Biochemist: What are the two sequences?

The target, carbon monoxide dehydrogenase from Chloroflexota, possibly a single domain: MKFDGKVKINASRQVVWDFLTDPDLVSQCAPGVNTVEVVEPDKKFRTDVGIALGAVKVSFAMEVEWVELDSPNLAVMRARGNAPGSAAEVEANMDLQETDDGMTELNWRADVQIMGRIASLAMRLAPGVTKKLVGEFFDCVVARIEK

The starting 94-residue minibinder: GPLSLKEIKKLYKKAKKKGKKDDLMNIMEQLQDFAEENNIESEEIFDKLIDAAEKIYDLFEDDDDDDDDDDDLMEEISKLFNEIVELLEKALNQ

Predicted complex (target, then binder):
């Protein structure tokens, strides 16, 4: 499943970059994140994420790895996670462009693969769930950065 | 707080009569909340919750207007509900 979007943030690229690439800061805006453990700075972290698929709650133990960090322009990450009888694989990237008015335009893309017991339910609900989670995430990010 | 199984059963009877997606989905959420509150971890219960949620979505997303399919789906949802309740009751009595 592939998703994308754009967000405009009233801050410099470096400010946006520093927030989004810090697992302790960014996790405060990620819906359903319960714990964050940095395994290797700027490389790998673990996180437990609870996702609501309609009425059914699913908890994923995720391991996230930065594949590329080209500060302050491009970040590429891969994540792999497990839930009871299910697995998820995510590849995501963001690129940051400075706008003419000194703001940042963030372009993001994600490729999400869900396998196992929850796969068919996740495929049915993913457009709505993703739109809600991404909206909540970036609303929080914008609010935190622009304060 | 979390509802008892008796309360969830009463809510299910009401939700079944109303025939509304959100009410039926809330019942499945209440069953999962009950399991979590009582520290019941069961792959079989989780599988049946997933199956029930999928059938509830099928019941309300199908545009073919075949009422016989709706009755069959509702019967399947009720069967899954009863099976989940039985599994939860068994887990509590161990």
């Amino acid at each position: 499943m592939k998703f994308d979007g754009k967000v405009k943030i009233n801050a410099s690229r470096q400010v946006v970059w520093d927030f989004l690439t810090d697992p302790d800061l960014v996790s405060q805006c990620a819906p359903g994140v319960n714990t964050v453990e940095v395994v290797e700075p700027d490389k790998k972290f673990r996180t437990d994420v609870g996702i609501a698929l309609g009425a059914v709650k699913v908890s994923f133990a995720m391991e996230v790895e930065w594949v590329e960090l080209d500060s302050p322009n491009l970040a590429v990450m891969r994540a792999r996670g497990n839930a009871p009888g299910s697995a998820a694989e995510v590849e995501a990237n963001m690129d940051l462009q400075e706008t003419d008015d000194g703001m940042t335009e963030l372009n993001w893309r994600a490729d999400v693969q869900i396998m196992g017991r929850i796969a068919s339910l996740a495929m049915r609900l993913a457009p709505g769930v993703t739109k809600k989670l991404v909206g909540e995430f970036f609303d929080c990010v914008v609010a935190r950065i622009e304060k | 707080g979390p509802l008892s199984l008796k309360e969830i059963k009463k809510l299910y009877k009401k939700a079944k009569k109303k025939g509304k997606k959100d009410d039926l989905m809330n019942i499945m959420e209440q069953l999962q909340d009950f399991a979590e509150e009582n520290n019941i971890e069961s792959e079989e219960i989780f599988d049946k919750l997933i199956d029930a949620a999928e059938k509830i979505y099928d019941l309300f997303e199908d545009d073919d207007d075949d009422d016989d399919d709706d009755d069959d789906l509702m019967e399947e949802i009720s069967k899954l509900f009863n099976e989940i309740v039985e599994l939860l009751e068994k887990a509590l009595n161990q």

And where do they meet?

Structural biologist: At two target segments: Ala52 to Val58, which is strand and loop, and the largely helical Arg117 to Leu125, with Pro84 nearby. The binder's second helix brings Gln32, Asp33 and Glu36 to target Lys57. Its third lays Phe46, Ile50 and Tyr57 against hydrophobic side chains and forms salt bridges with target Arg117 and Arg124. Nothing here has been made or measured; every structure and outcome is computed.

Biochemist: This design is the template until another outranks it. What does the first round, E29L + D58Y, do?

Structural biologist: It scores far below the template, with no reliable binding mode. Binder Glu29 only grazes target Ala55, while Asp58 pairs with target Arg124. Tyrosine cannot keep that salt bridge, though either substitution could be responsible.

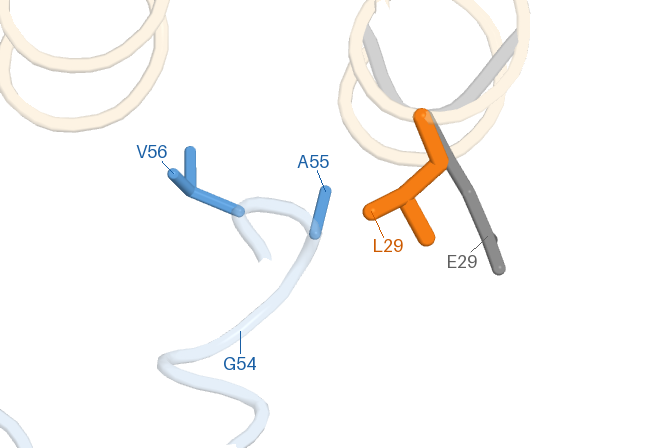
E29L by target Gly54, Ala55 and Val56, overlaid on the earlier pose; in close-ups, old side chains are gray, new ones orange and target residues blue. In every panel, a dashed line is a polar contact in that particular model; the text counts only contacts that most of the models share.

Biochemist: And E29Q + I56L?

Structural biologist: Predicted affinity rises sharply, making this the template. Gln29 hydrogen-bonds to the backbone of target Gly54 and rests against Ala55. Unlike glutamate, an amide can donate to a backbone carbonyl, which may explain the gain. But binder Leu56 also begins to brush target Ala55, and Ala53 settles against target Ala55 and Val56, so the credit is shared.

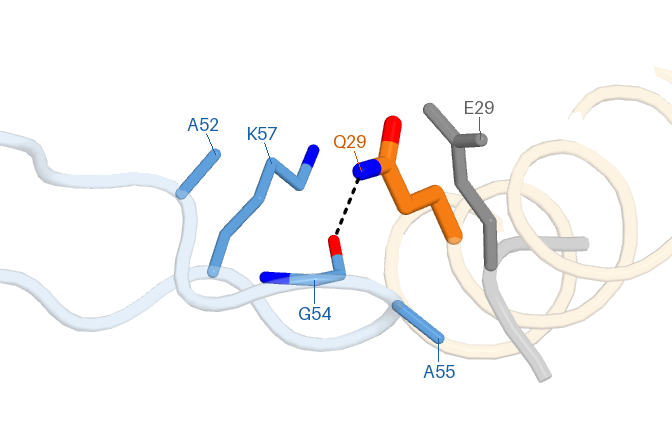
E29Q with target Ala52, Gly54, Ala55 and Lys57.

Biochemist: What about M28W + F46E + L49W + E54W?

Structural biologist: The predicted effect is strongly negative, and the pose becomes uncertain. Binder Phe46 sits against target Val56, Val58 and Pro84, an unlikely home for a charge. The tryptophans may also crowd target Ala55, Val56 and Leu121.

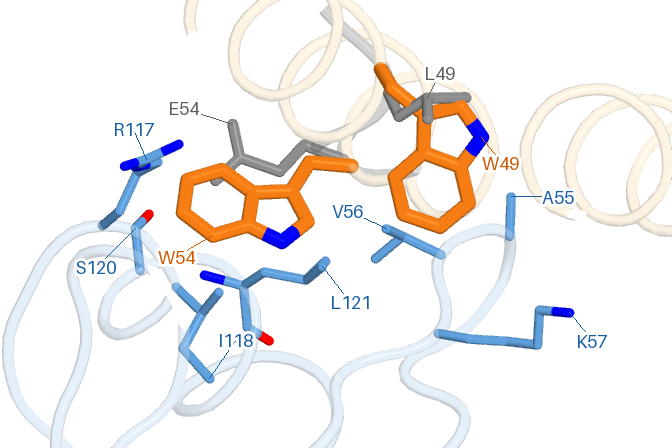
E54W and L49W, overlaid on the earlier pose, near target Val56, Ile118 and Leu121.

Biochemist: Q32G + E36D?

Structural biologist: That ranks far lower, without a dependable pose. Binder Gln32 lies along target Lys57 and hydrogen-bonds to its backbone, whereas Glu36 now merely skims it. Glycine removes the bonding side chain and tends to weaken helices, so I suspect it more.

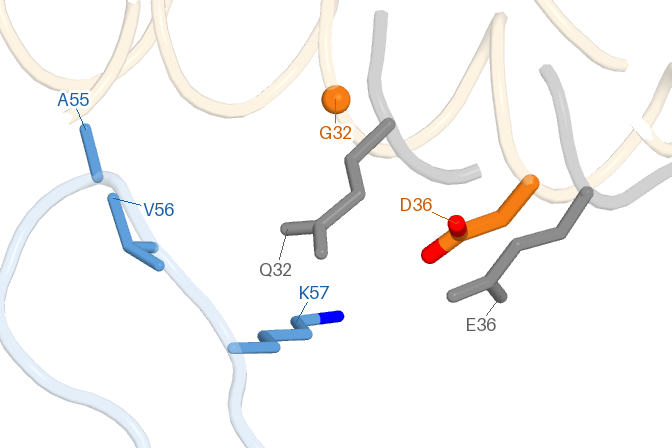
Q32G and E36D with target Ala55, Val56 and Lys57.

Biochemist: How does E43Q + F46M fare?

Structural biologist: It scores below the template. Met46 keeps target Val56 but gives up the ring's contacts with Val58 and Pro84. Gln43 adds only glancing contacts around target Pro84 and Arg117, apparently too little to compensate.

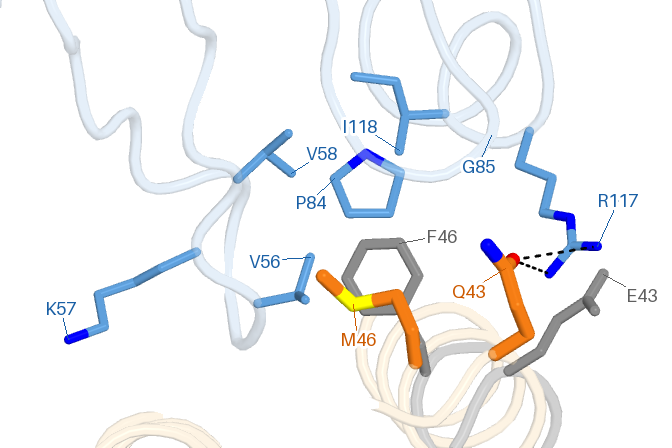
F46M and E43Q near target Val56, Val58, Pro84 and Arg117.

Biochemist: And F46H + A53L?

Structural biologist: The pair is predicted to destabilize the complex greatly, leaving its arrangement unresolved. Histidine puts a polar ring on the hydrophobic patch. Binder Ala53 nestles among target Ala55, Val56 and Leu121, where a branched leucine may not fit.

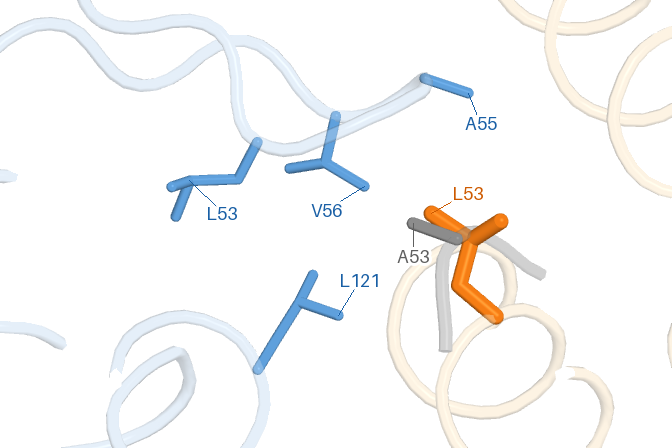
Binder A53L with target Leu53, Ala55, Val56 and Leu121.

Biochemist: L56F + D58E?

Structural biologist: It ranks about level, so the template stays. Phe56 makes fuller contact with target Ala55, while Glu58 loses aspartate's salt bridge to target Arg124. The effects may cancel, or both may be small.

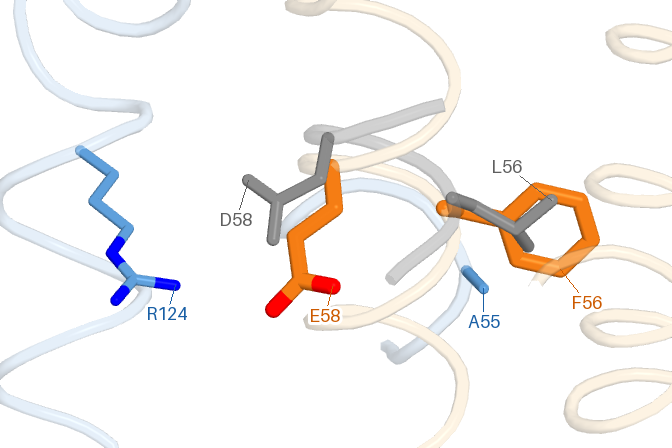
L56F and D58E with target Ala55 and Arg124.

Biochemist: What happens with Q32N + D33N + L49E + I50Q?

Structural biologist: Predicted affinity falls steeply, and no convincing pose emerges. Asn32 has less reach toward the backbone of target Lys57, and Asn33 lacks the charge to pair with its side chain. The others put polar groups by target Val56 and Ile118. Any could contribute.

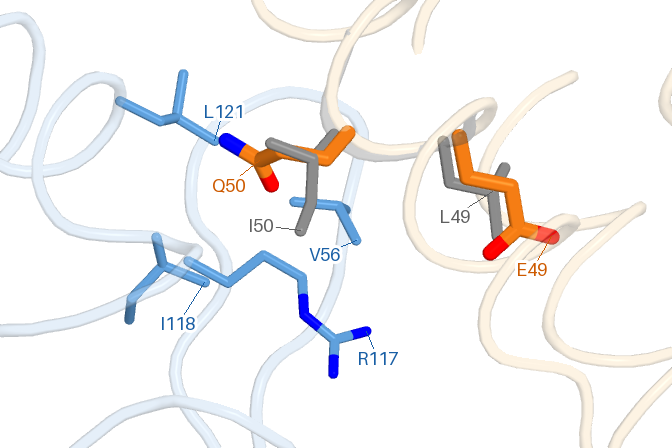
I50Q and L49E, overlaid on the earlier pose, with target Val56, Arg117, Ile118 and Leu121.

Biochemist: M28F + N39G + D69K + M74P?

Structural biologist: The predicted effect is positive, and all four enter the template. The contacts don't clearly explain it. Phe28 touches target Ala55 less than methionine does, and the other three make no lasting target contact. Binder Leu49 and Ile50 do close onto target Val56, perhaps through a small shift of the helices.

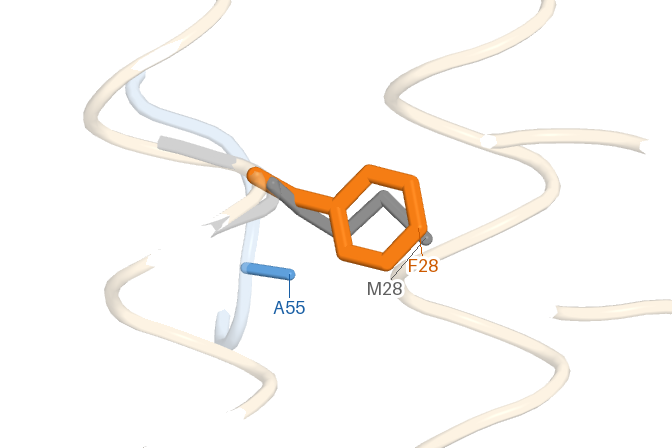
M28F beside target Ala55.

Biochemist: What of F28Y + D33E + F46L + A53M?

Structural biologist: Predicted affinity is essentially unchanged, and the template stands. Met53 keeps alanine's contacts and reaches target Gly54 too. Meanwhile Tyr28 leaves target Ala55, Glu33 loses the Lys57 salt bridge, Leu46 retains only Pro84, and Gln29 drops its hydrogen bond. New contacts, including binder Gln32 with target Val56, may offset those losses.

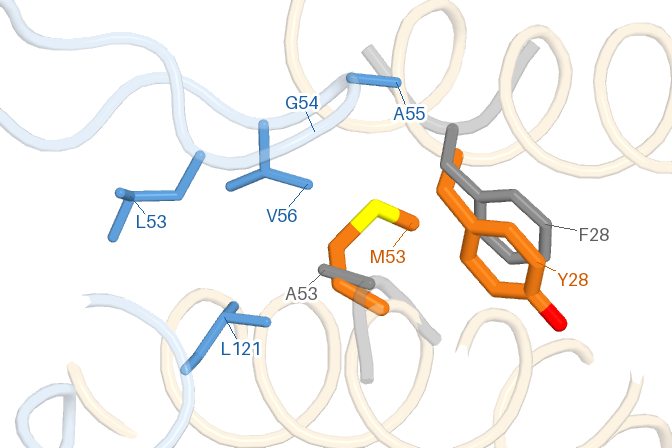
A53M and F28Y near target Gly54, Ala55, Val56 and Leu121.

Biochemist: A53Y + D58E?

Structural biologist: This ranks far lower, with no trustworthy placement of the binder. Glu58 is tolerated alongside Phe56, so suspicion falls on Tyr53. Its rigid ring probably cannot bend into the space by target Val56 and Leu121 as methionine can.

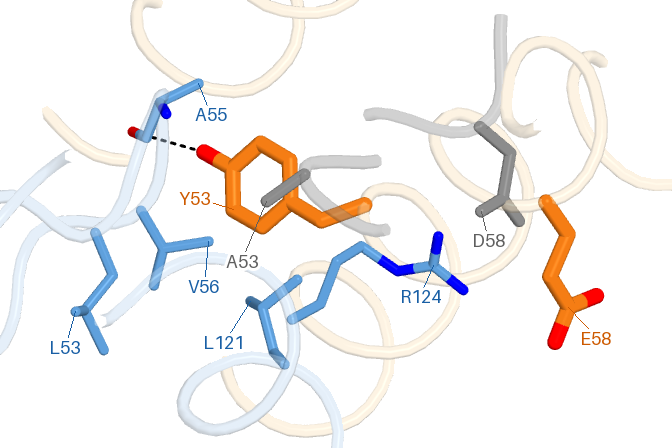
A53Y and D58E near target Ala55, Val56, Leu121 and Arg124.

Biochemist: And D33L + A53L?

Structural biologist: It scores far below the template. Leu33 forfeits the salt bridge to target Lys57. The binder's Leu53 still meets target Val56 and Leu121 but loses Ala55, while Met25 and Gln29 lose their holds on target Gly54. Leucine may push that turn away, although the methionine variant sheds similar contacts without penalty.

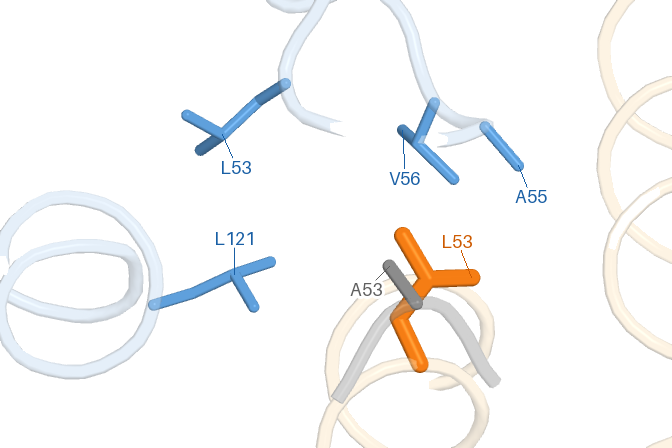
Binder A53L among target Leu53, Ala55, Val56 and Leu121.

Biochemist: L49Y + I50R?

Structural biologist: The predicted effect is large and negative. Tyr49 preserves the contact with target Val56. Arg50 hydrogen-bonds to the backbone of target Arg117, but abandons Val56 and Ile118 and brings two positive charges together. Binder Asp51 also loses its salt bridge to that arginine, so repulsion is a plausible cause.

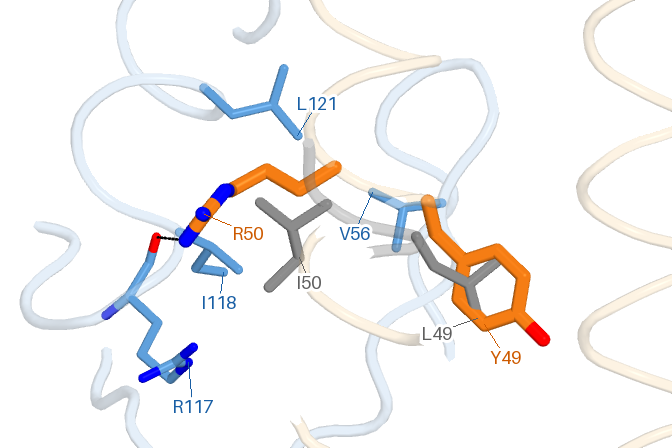
I50R and L49Y with target Val56, Arg117, Ile118 and Leu121.

Biochemist: Q32K + D47N?

Structural biologist: Predicted affinity falls a long way, and the pose is no longer well defined. Lys32 would place a positive charge beside target Lys57, while Asn47 cannot keep aspartate's salt bridge to target Arg117. Both seem ill suited to this basic surface.

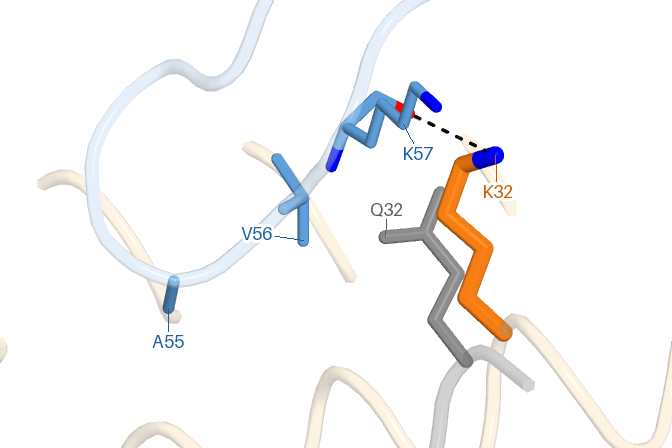
Q32K with target Ala55, Val56 and Lys57.

Biochemist: What does M25A + A53S do?

Structural biologist: It is predicted to stabilize the complex and becomes the template. Binder Ser53 hydrogen-bonds to the backbone of target Leu53, Ala55 and Val56 while still touching Leu121. A small hydroxyl seems well suited to the turn's exposed backbone. Ala25 keeps target Gly54 and releases Ala55, which binder Phe28 now contacts more fully. Neither substitution appears alone, so both may help.

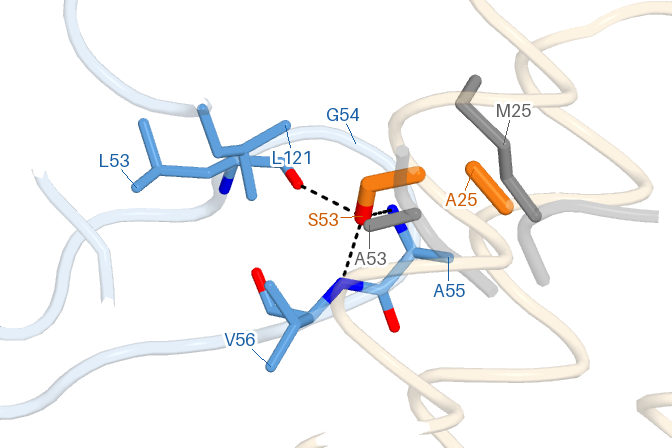
A53S and M25A with target Leu53, Gly54, Ala55, Val56 and Leu121.

Biochemist: F28D + E43D + F46R + L56M?

Structural biologist: That scores far lower and yields no credible pose. Binder Phe46 now touches target Val56, Val58, Arg117 and Ile118, so arginine would face both hydrophobic groups and a like charge. Asp28 removes the ring from target Ala55, and the shorter Asp43 may miss its salt bridge to Arg117.

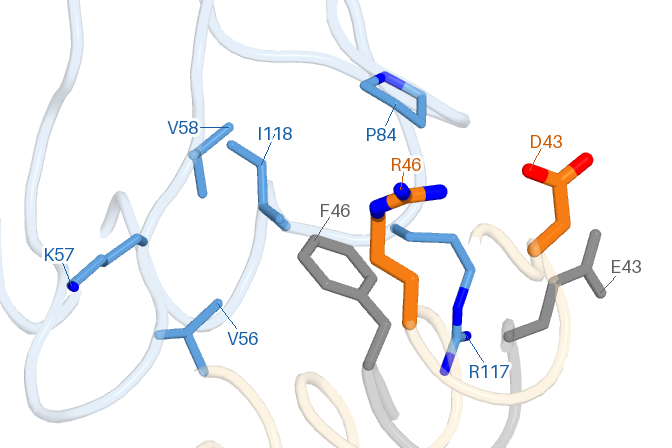
F46R and E43D near target Val56, Val58, Arg117 and Ile118.

Biochemist: P2N + F46A + D72K + E89K?

Structural biologist: It ranks lower than the template. Ala46 only skims target Arg117, leaving Val56, Val58 and Ile118 without the ring. The other three positions have no persistent target contact, so lost packing is the likeliest cause, though the added positive charge could matter.

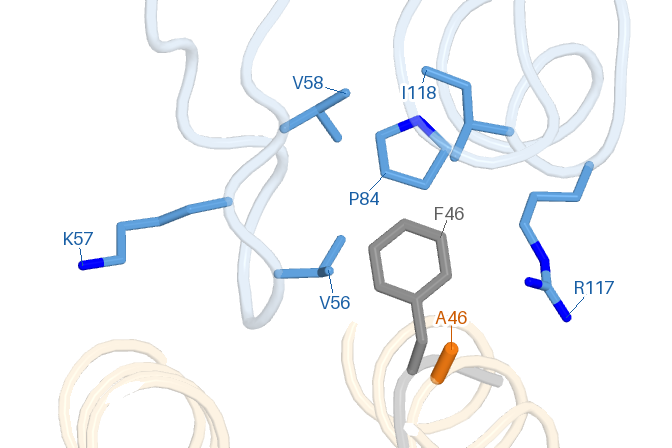
F46A near target Val56, Val58, Arg117 and Ile118.

Biochemist: And Q32E + A52I?

Structural biologist: The pair is predicted to destabilize the complex severely, which the contacts don't explain. Glu32 keeps the backbone hydrogen bond to target Lys57 and adds contact with Val56, and binder Ile52 sits more fully against target Ala55. Partly burying a charge could be costly, but that is a guess.

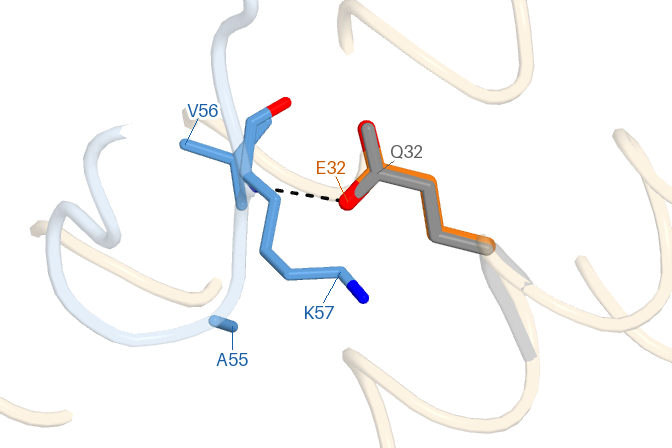
Q32E beside target Ala55, Val56 and Lys57.

Biochemist: Which design is best overall?

Structural biologist: The one carrying M25A + M28F + E29Q + N39G + A53S + I56L + D69K + M74P. It ranks far higher than the start, with a confidently predicted interface.

Its sequence: GPLSLKEIKKLYKKAKKKGKKDDLANIFQQLQDFAEENGIESEEIFDKLIDASEKLYDLFEDDDDDDDKDDDLPEEISKLFNEIVELLEKALNQ

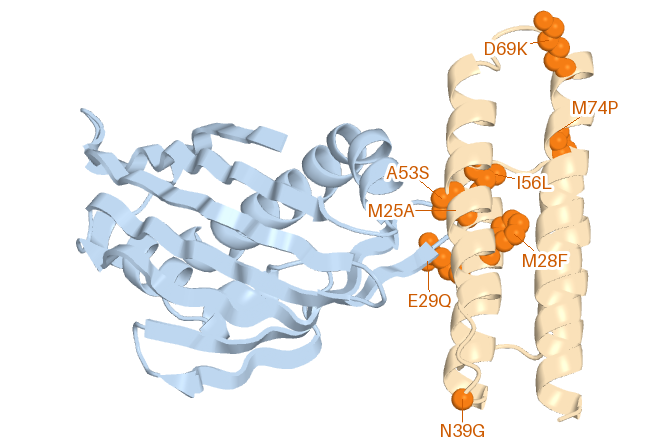
The final complex, target pale blue and binder pale orange, with side chains that differ from the start as orange spheres.

Biochemist: So what does this target want from a binder?

Structural biologist: The predictions favor neutral hydrogen-bonding side chains along the backbone from target Leu53 to Lys57: binder Gln29, Gln32 and Ser53. Every variant replacing Gln32 ranks far lower, though always with other substitutions. Position 53 also accommodates alanine or flexible methionine, while designs with leucine or tyrosine there fare badly.

They also favor hydrophobic cover: binder Phe46 over target Val56, Val58 and Ile118, with Leu49 and Ile50 alongside, Phe28 on target Ala55, and Tyr57 by target Leu125. Leucine at 46 is tolerated in one combination. Around the rim, acids meet the target's bases: binder Asp33 with Lys57, Glu43 and Asp47 with Arg117, and Asp58 with Arg124, although the bridges at 33 and 58 can be lost without a net predicted penalty.

What the predictions suggest avoiding is polar or charged side chains at binder positions 46 and 50, rigid or branched bulk at 53, and positive charge beside target Lys57 or Arg117.